# Substitutions in a minibinder against a Mucilaginibacter DUF4139 protein

A phenylalanine, its aromatic ring available for packing, marked the site on this target, a DUF4139 domain-containing protein from Mucilaginibacter. It sat on a strand that paired, backbone to backbone, with the fourth strand of an 82-residue minibinder. Every structure and outcome described here was computed, with binding judged from modelled complexes rather than measured.

Target sequence, possibly a single domain of the protein: MKKYLFIALMLISRLCFSQPVDINTRPAFELKLFVSDSNFYKAAMPATSYVIQNKIIQIFPGEEIFIEADIVKDSLVNLKRVSAIVSKKKTLTISFTQISEGKAHKQMELRVSNPFSKNLEYSAQMNLMKQKRWVKTDVLPVRAGIQSFEFWPDVITTMALSDLYLKD

Starting binder: ESVYEVPVPIDGPVIDAKAELKGNKLIVKAFYKKPGSDEEILIRAIRDVDDDYDPNKIHLYQKGNELYAELKLKKGAKKKKQ

Backbone model:
């Protein structure tokens, strides 16, 4: 009786601590973007990572993500997608959105929140719908403790952010 | 049309704004402080422009919740159709 209670508690313990869902994997989805009143872009997207090799942040339109980072010699390392902000001082908030007027595309909006006490610098690439390729884009440093917005006139299917570091 | 609307993501006065033309791209940078808050926001917006505008004749102004850039054609340039 007592031995079975102990075993049952251990089994219940395991059930309560079931394996976490892999939150770094975005499930397959349909990307839909407005182009004009009579046209839209559709693509079936396979399951993909939010963070690639702990270094590259990939974000699609309609998403808001939280990325924890460690700081080593002013470089952001060990980038990790988290489901909620727990460590405010090391978690970036990033969102990417299509802004439309009705069904007509107007612009793409990238928002980056910098929780650090130094300016955040990063590189950005965007996948252009019309050109069907990745291109480099200039972006501003995000000043310490604020958020920045970047707006592009292009229809952008994906943003990739990389080489994140802090600078005075 | 020689006036371009630049997005303003939140209500509030623009503290500082600058614009430049690089080819057929109008690039506007603006700094906002949300009224009643310590939140500061930096904005960079890029717009396509079709005509040959003078990069030294850019006038930025705010009207309501929107930021506008007024551009003037280069000497001798004609507005393009479409």
């Amino acid at each position: 009786m007592k031995k079975y209670l102990f075993i049952a508690l251990m089994l219940i313990s395991r059930l309560c601590f079931s394996q976490p869902v892999d939150i770094n994997t975005r499930p397959a989805f349909e990307l839909k973007l407005f182009v004009s009143d009579s046209n839209f872009y559709k693509a079936a997207m396979p399951a993909t990572s939010y963070v690639i090799q702990n270094k590259i942040i990939q974000i699609f339109p309609g998403e808001e993500i939280f990325i924890e980072a460690d700081i080593v010699k002013d470089s952001l390392v060990n980038l990790k997608r988290v489901s909620a902000i727990v460590s405010k001082k090391k978690t970036l908030t990033i969102s990417f959105t299509q802004i439309s007027e009705g069904k007509a595309h107007k612009q793409m909006e990238l928002r980056v929140s910098n929780p650090f006490s130094k300016n955040l610098e990063y590189s950005a690439q965007m996948n252009l719908m019309k050109q069907k390729r990745w291109v480099k884009t200039d972006v501003l440093p995000v000043r310490a403790g604020i958020q920045s917005f970047e707006f592009w006139p292009d229809v952008i299917t994906t943003m990739a952010l990389s080489d994140l570091y802090l600078k005075d | 049309e020689s006036v371009y609307e630049v997005p303003v993501p939140i209500d509030g006065p623009v503290i500082d704004a600058k614009a430049e033309l690089k080819g057929n791209k109008l690039i506007v940078k603006a700094f906002y402080k949300k009224p009643g808050s310590d939140e500061e926001i930096l904005i960079r917006a890029i717009r396509d422009v079709d005509d040959d505008y003078d990069p030294n004749k850019i006038h930025l102004y705010q009207k309501g919740n929107e930021l506008y850039a007024e551009l003037k054609l280069k000497k001798g340039a004609k507005k393009k159709k479409q």

That phenylalanine was the target's Phe151, and the paired stretch ran from Gln147 through it, with the loop spanning Thr137 to Arg143 alongside. Each candidate was made from the best design so far, called the parent, and compared with it.

## E39K and A45G

The candidate carrying E39K and A45G scored far below the parent. The binder's loop residue Glu39 had hydrogen-bonded to target Gln147, and its Ala45 had packed against target Phe151. Lysine reversed a charge, while glycine removed a methyl group and may have loosened the strand. No reliable pose emerged, and the starting design remained the parent.

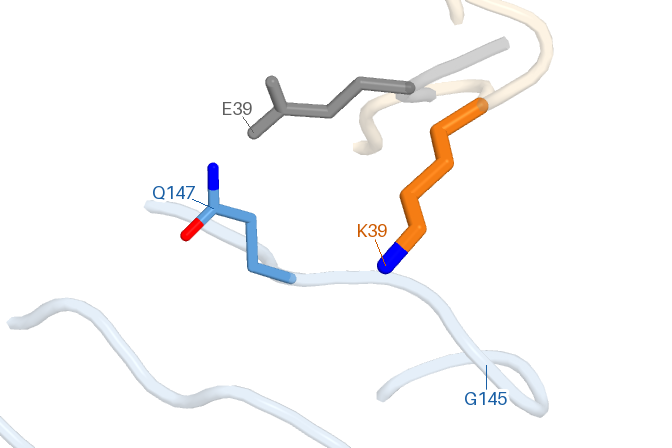
E39K near target Gly145 and Gln147, with the old side chain gray, the new one orange and target residues blue. These views use one predicted model apiece and draw its polar contacts as dashes; the text counts only contacts that most of the models share.

## I41L and L42V

With I41L and L42V, predicted binding was much weaker. Binder Ile41 had rested on target Phe149, while Leu42 touched target Leu140 and Ser148 and paired through its backbone with Gln147 and Phe149. Both substitutions preserved hydrophobicity but changed branching, so shape may have mattered. The model could not place this binder with confidence, and the pair was dropped.

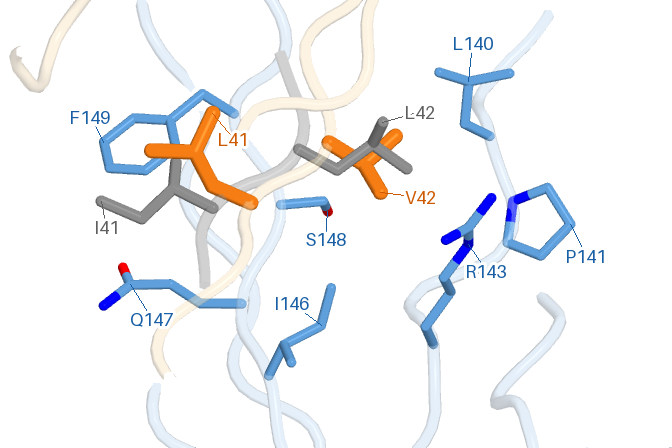
I41L and L42V beside target Leu140 and Gln147 to Phe149.

## K29L, I41F and A45I

Combining K29L, I41F and A45I sharply lowered predicted affinity. The binder's Lys29, on its third strand, had lain against target Leu140, and its Ile41 and Ala45 against Phe149 and Phe151. Larger side chains at 41 and 45 might have crowded those rings, but no trustworthy pose was available to check. The parent was kept.

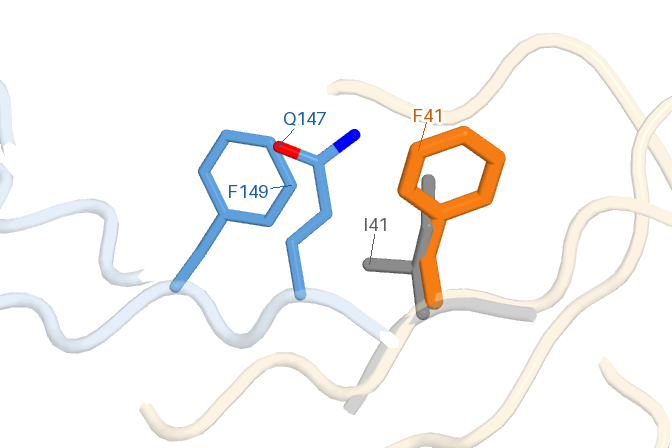
I41F next to target Gln147 and Phe149.

## E40V and I41F

E40V with I41F ranked lower than the parent and was discarded. Binder Glu40 had packed against target Ile146, a seemingly reasonable partner for valine, and a ring at 41 could in principle have stacked on target Phe149. The complex was too uncertain to show either contact, although phenylalanine at 41 had now appeared in two unfavorable combinations.

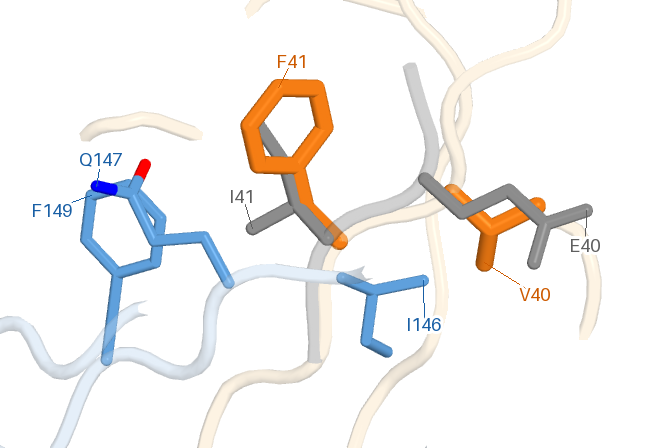
E40V and I41F with target Ile146, Gln147 and Phe149.

## K29V and F31L

Predicted affinity was essentially unchanged by K29V and F31L. On the binder's third strand, Val29 touched target Leu140 as lysine had, and Leu31 replaced phenylalanine against target Arg143, while binder Leu42 lost contact with target Ser148. Apparently neither the charge at 29 nor the ring at 31 was essential. The parent stayed in place.

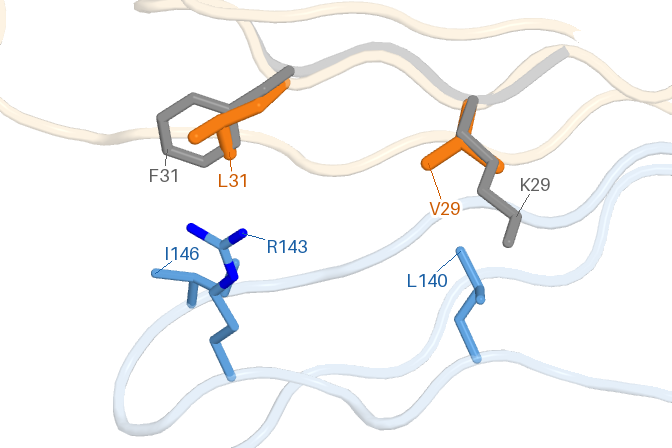
K29V and F31L facing target Leu140, Arg143 and Ile146.

## R44V and D48F

R44V and D48F together were predicted to destabilize the complex severely. Binder Arg44 had formed a salt bridge with target Glu150, hydrogen-bonded to the backbone of Asp138 and packed against Leu140, while its own backbone paired with Phe149 and Phe151. Valine could supply neither the charge nor the reach. Binder Asp48, which had touched target Pro153, changed too, so the cause was not isolated. No dependable pose resulted, and neither substitution was kept.

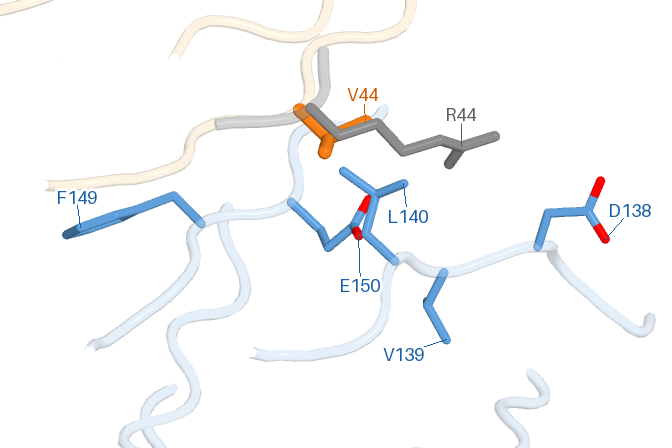
R44V overlaid on the parent's pose, near target Asp138, Leu140 and Glu150.

## R44P and A45V

The candidate with R44P and A45V also fell far below the parent and was set aside. Proline at binder position 44 removed both arginine's charged group and the backbone amide hydrogen used in strand pairing. Valine added bulk where Ala45 had met target Phe151. The binder's placement was uncertain, leaving these explanations as inferences.

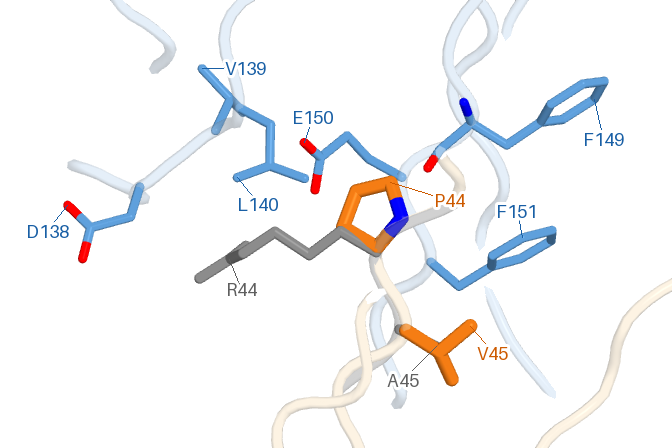
R44P and A45V superimposed on the parent's pose, with target Asp138 and Phe149 to Phe151.

## R44Y and I46M

Predicted binding became much weaker with R44Y and I46M, so the parent stood. Tyrosine offered size but no positive charge for target Glu150. Binder Ile46 had paired with the backbone of target Phe151 and packed against Pro153, and methionine lacked its strand-favoring beta branch. No convincing complex was modelled.

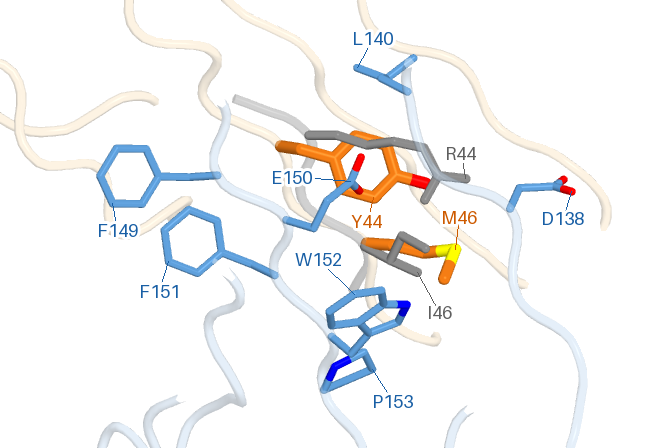
R44Y and I46M placed on the parent's pose, beside target Glu150 to Pro153.

## L42Y and R44E

L42Y paired with R44E ranked far lower and was not retained. Glutamate at binder position 44 would have faced the like charges of target Asp138 and Glu150, and tyrosine needed more room than Leu42 had occupied between target Leu140 and Ser148. Repulsion and crowding were both plausible, though the pose was unresolved.

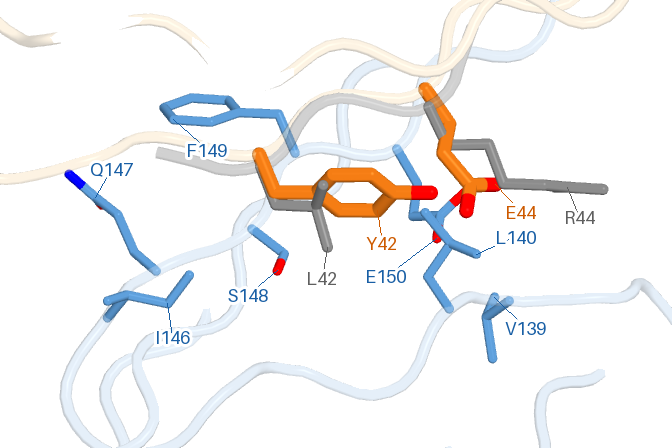
L42Y and R44E mapped onto the parent's pose, near target Leu140, Ser148 and Glu150.

## F31I and L42Q

F31I and L42Q raised predicted affinity substantially, and this candidate became the parent. Binder Gln42 kept the strand pairing and gave up leucine's contact with target Leu140. It now packed against target Ile146 and hydrogen-bonded to Ser148 and to the backbone of Pro141 and Arg143. Its amide, able to both donate and accept hydrogen bonds, seemed to satisfy polar loop atoms that leucine could not.

Binder Ile31 lacked the ring's steady contact with target Arg143, which now formed a salt bridge with binder Glu40, while binder Glu39 lost its hydrogen bond to target Gln147. Removing the ring may have freed the arginine, so the gain belonged to the pair of substitutions.

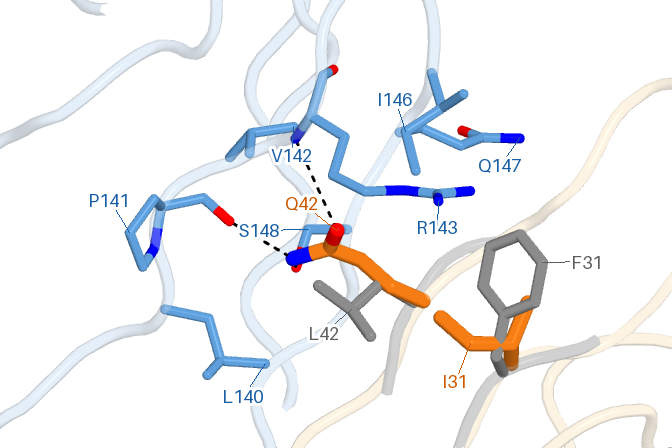
F31I and L42Q with target Leu140 to Arg143 and Ile146 to Ser148.

## I46V and D48W

Adding I46V and D48W made predicted binding stronger, and both were carried forward. Binder Val46 preserved the backbone bond to target Phe151 and touched Trp152 as well as Pro153. Binder Trp48 packed against Pro153, as aspartate had. An aromatic face generally suits a proline ring, and removing a negative charge near target Asp154 may also have helped.

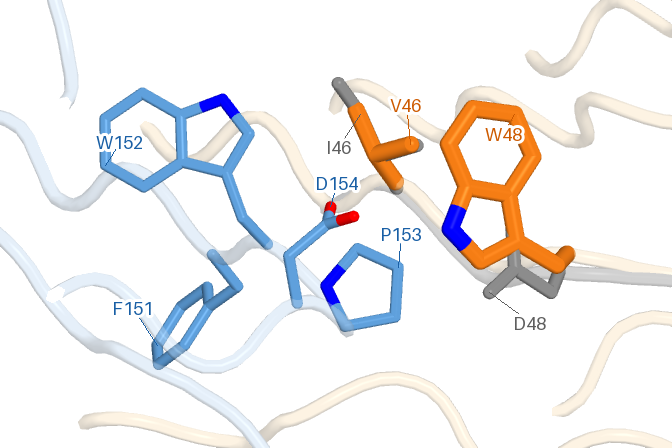
I46V and D48W alongside target Phe151 to Asp154.

## Q42E and A45P

Q42E with A45P scored far below the new parent and was rejected. Glutamate resembled the binder's Gln42 in shape but could not donate hydrogen bonds to the target loop's carbonyls. Proline, replacing Ala45 against target Phe151, probably distorted the paired strand. The model settled on no credible pose.

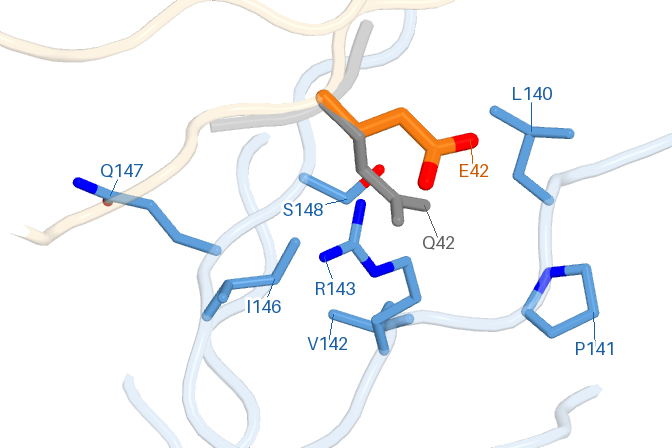
Q42E overlaid on the parent's pose, near target Pro141, Arg143 and Ser148.

## P7R, Q42E and I43M

P7R, Q42E and I43M were jointly predicted to destabilize the complex greatly, leaving the parent unchanged. Binder Glu42 kept the strand pairing and formed a salt bridge with target Arg143, but lost glutamine's hydrogen bonds to the loop backbone and Ser148. On the binder's first strand, Arg7 lost proline's contact with target Gln107. Binder Met43 still touched target Phe151, and Trp48 gained a hydrogen bond to target Asp154. The new polar contacts apparently did not offset the losses.

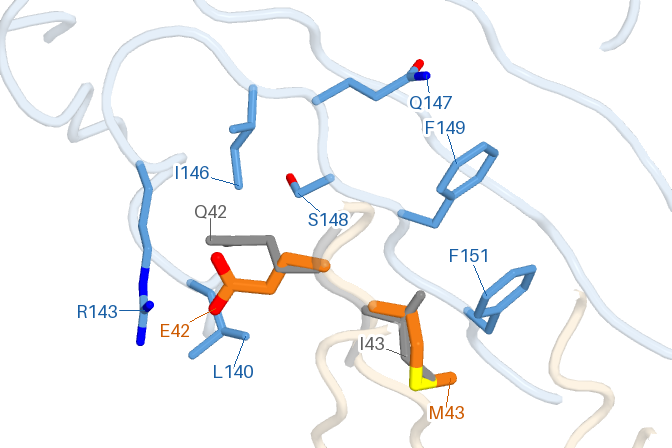
Q42E and I43M beside target Arg143, Ser148 and Phe151.

## K29R and R44I

Predicted affinity dropped steeply with K29R and R44I, and neither was adopted. Arginine conserved the charge of binder Lys29 beside target Leu140, but isoleucine could not reproduce the polar bonds from binder Arg44 to target Asp138 and Glu150. An arginine on the neighboring strand was seemingly no replacement, though the pose was unreliable.

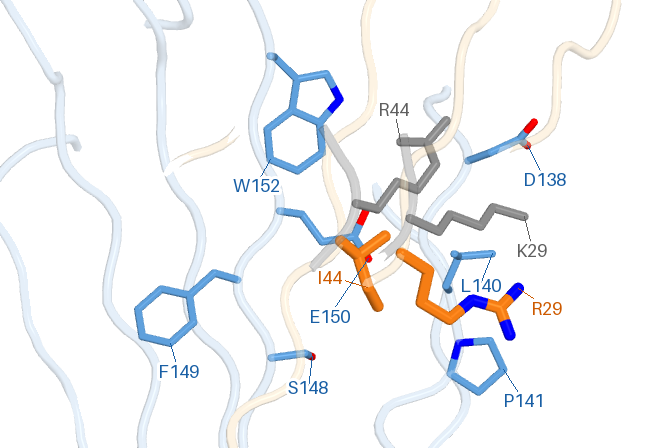
K29R and R44I near target Asp138, Leu140 and Glu150.

## I31V and Q42P

The I31V and Q42P candidate ranked far lower, and the parent was retained. Binder Ile31 had only grazed target Arg143, making position 42 the likelier cause. Proline there lacked both the side-chain amide that reached the target's loop and the backbone hydrogen needed for pairing. No pose could be trusted.

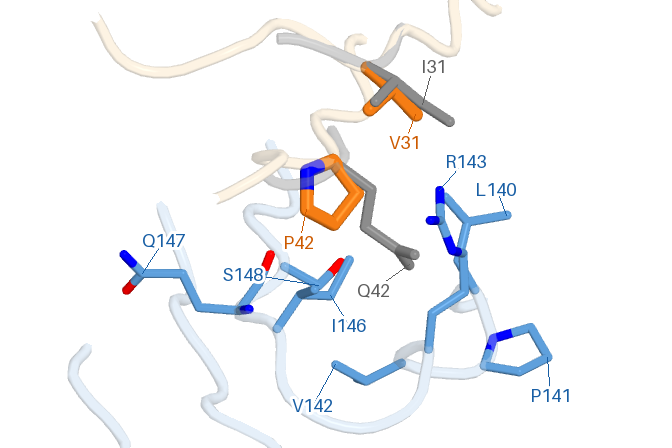
I31V and Q42P set on the parent's pose, with target Pro141, Arg143 and Gln147.

## I10V, I43V and W48Y

With I10V, I43V and W48Y, the candidate scored above the parent and replaced it. Binder Tyr48 kept the packing on target Pro153 and added packing and a hydrogen bond with Asp154, a good partner for a hydroxyl. Binder Val43 stayed against target Phe151, and loop position 10 made no steady target contact before or after. Binder Gln42 gained packing on target Arg143 but lost its hydrogen bond to Ser148. Tyrosine offered the most visible explanation, although it was not tested alone.

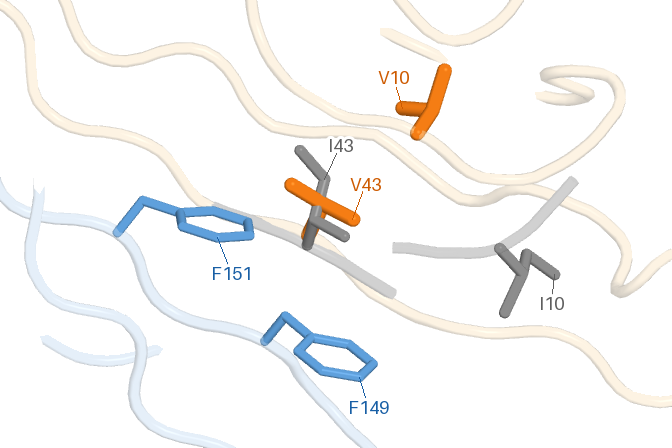
I10V and I43V, shown with target Phe149 and Phe151.

## V43I and R44E

V43I and R44E made predicted binding far weaker and were discarded. Isoleucine at binder position 43 had been tolerated against target Phe151 in earlier parents. Suspicion therefore fell on Glu44, which again brought negative charge toward target Asp138 and Glu150, although the modelled placement was too doubtful to confirm this.

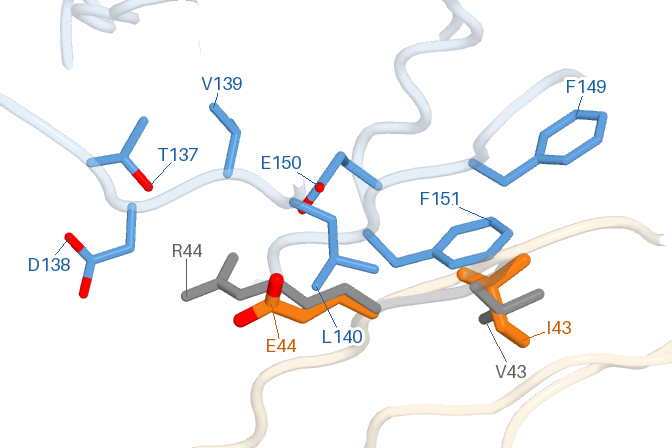
V43I and R44E superimposed on the parent's pose, near target Asp138, Glu150 and Phe151.

## E39M and R44K

Predicted affinity was lower with E39M and R44K, so the parent held. Binder Lys44 kept the strand pairing, the hydrogen bond to the backbone of target Asp138 and the packing on Leu140 and Glu150. It lost the salt bridge and the packing on Asp138, suggesting that arginine's reach and broad charged tip mattered. Binder Met39 also lost the hydrogen bond to target Gln147 that Glu39 had regained, and binder Gln42 traded packing on target Arg143 for a hydrogen bond to Ser148.

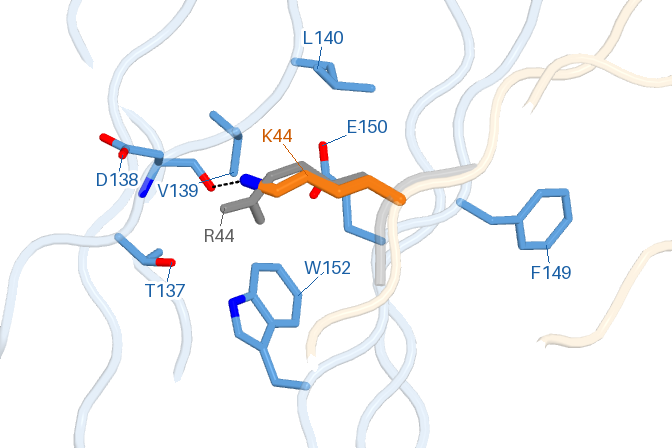
R44K among target Asp138, Leu140 and Glu150.

## The resulting design

The best design carried I10V, F31I, L42Q, I43V, I46V and D48Y. It ranked far higher than the starting binder, and its interface was predicted with confidence.

Final binder: ESVYEVPVPVDGPVIDAKAELKGNKLIVKAIYKKPGSDEEIQVRAVRYVDDDYDPNKIHLYQKGNELYAELKLKKGAKKKKQ

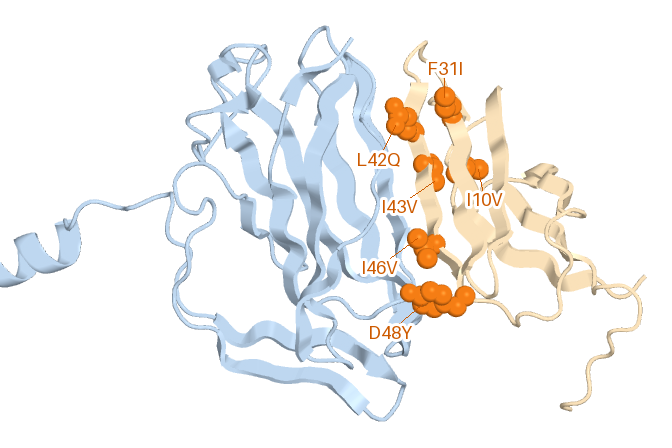
The whole final complex, with the target pale blue, the binder pale orange and side chains that differ from the start as orange spheres.

## What the target wants from a binder

The predictions favored an unbroken binder strand paired with target Gln147, Phe149 and Phe151 through the backbone at positions 42, 44 and 46. They favored glutamine at 42 to hydrogen-bond with the target's loop, and arginine at 44 to engage Asp138 and Glu150. Every candidate that replaced this arginine ranked lower, though each carried another substitution too.

Against the target's Phe149 to Pro153, the preferred binder side chains were compact and hydrophobic: Ile41, Val43, Ala45 and Val46. Toward the strand's ends, the best model placed binder Glu40 against target Arg143, and binder Tyr48 against target Pro153 and Asp154. Binder Glu39 and Arg47 added hydrogen bonds to target Gln147 and Gln107, respectively, while positions 29 and 31 appeared more forgiving.

The predictions disfavored combinations with proline or glycine in the paired strand, glutamate at 42 or 44, or extra bulk at 41 or 45. Many of those candidates lacked a reliable pose, so the structural reasons for avoiding them remained tentative.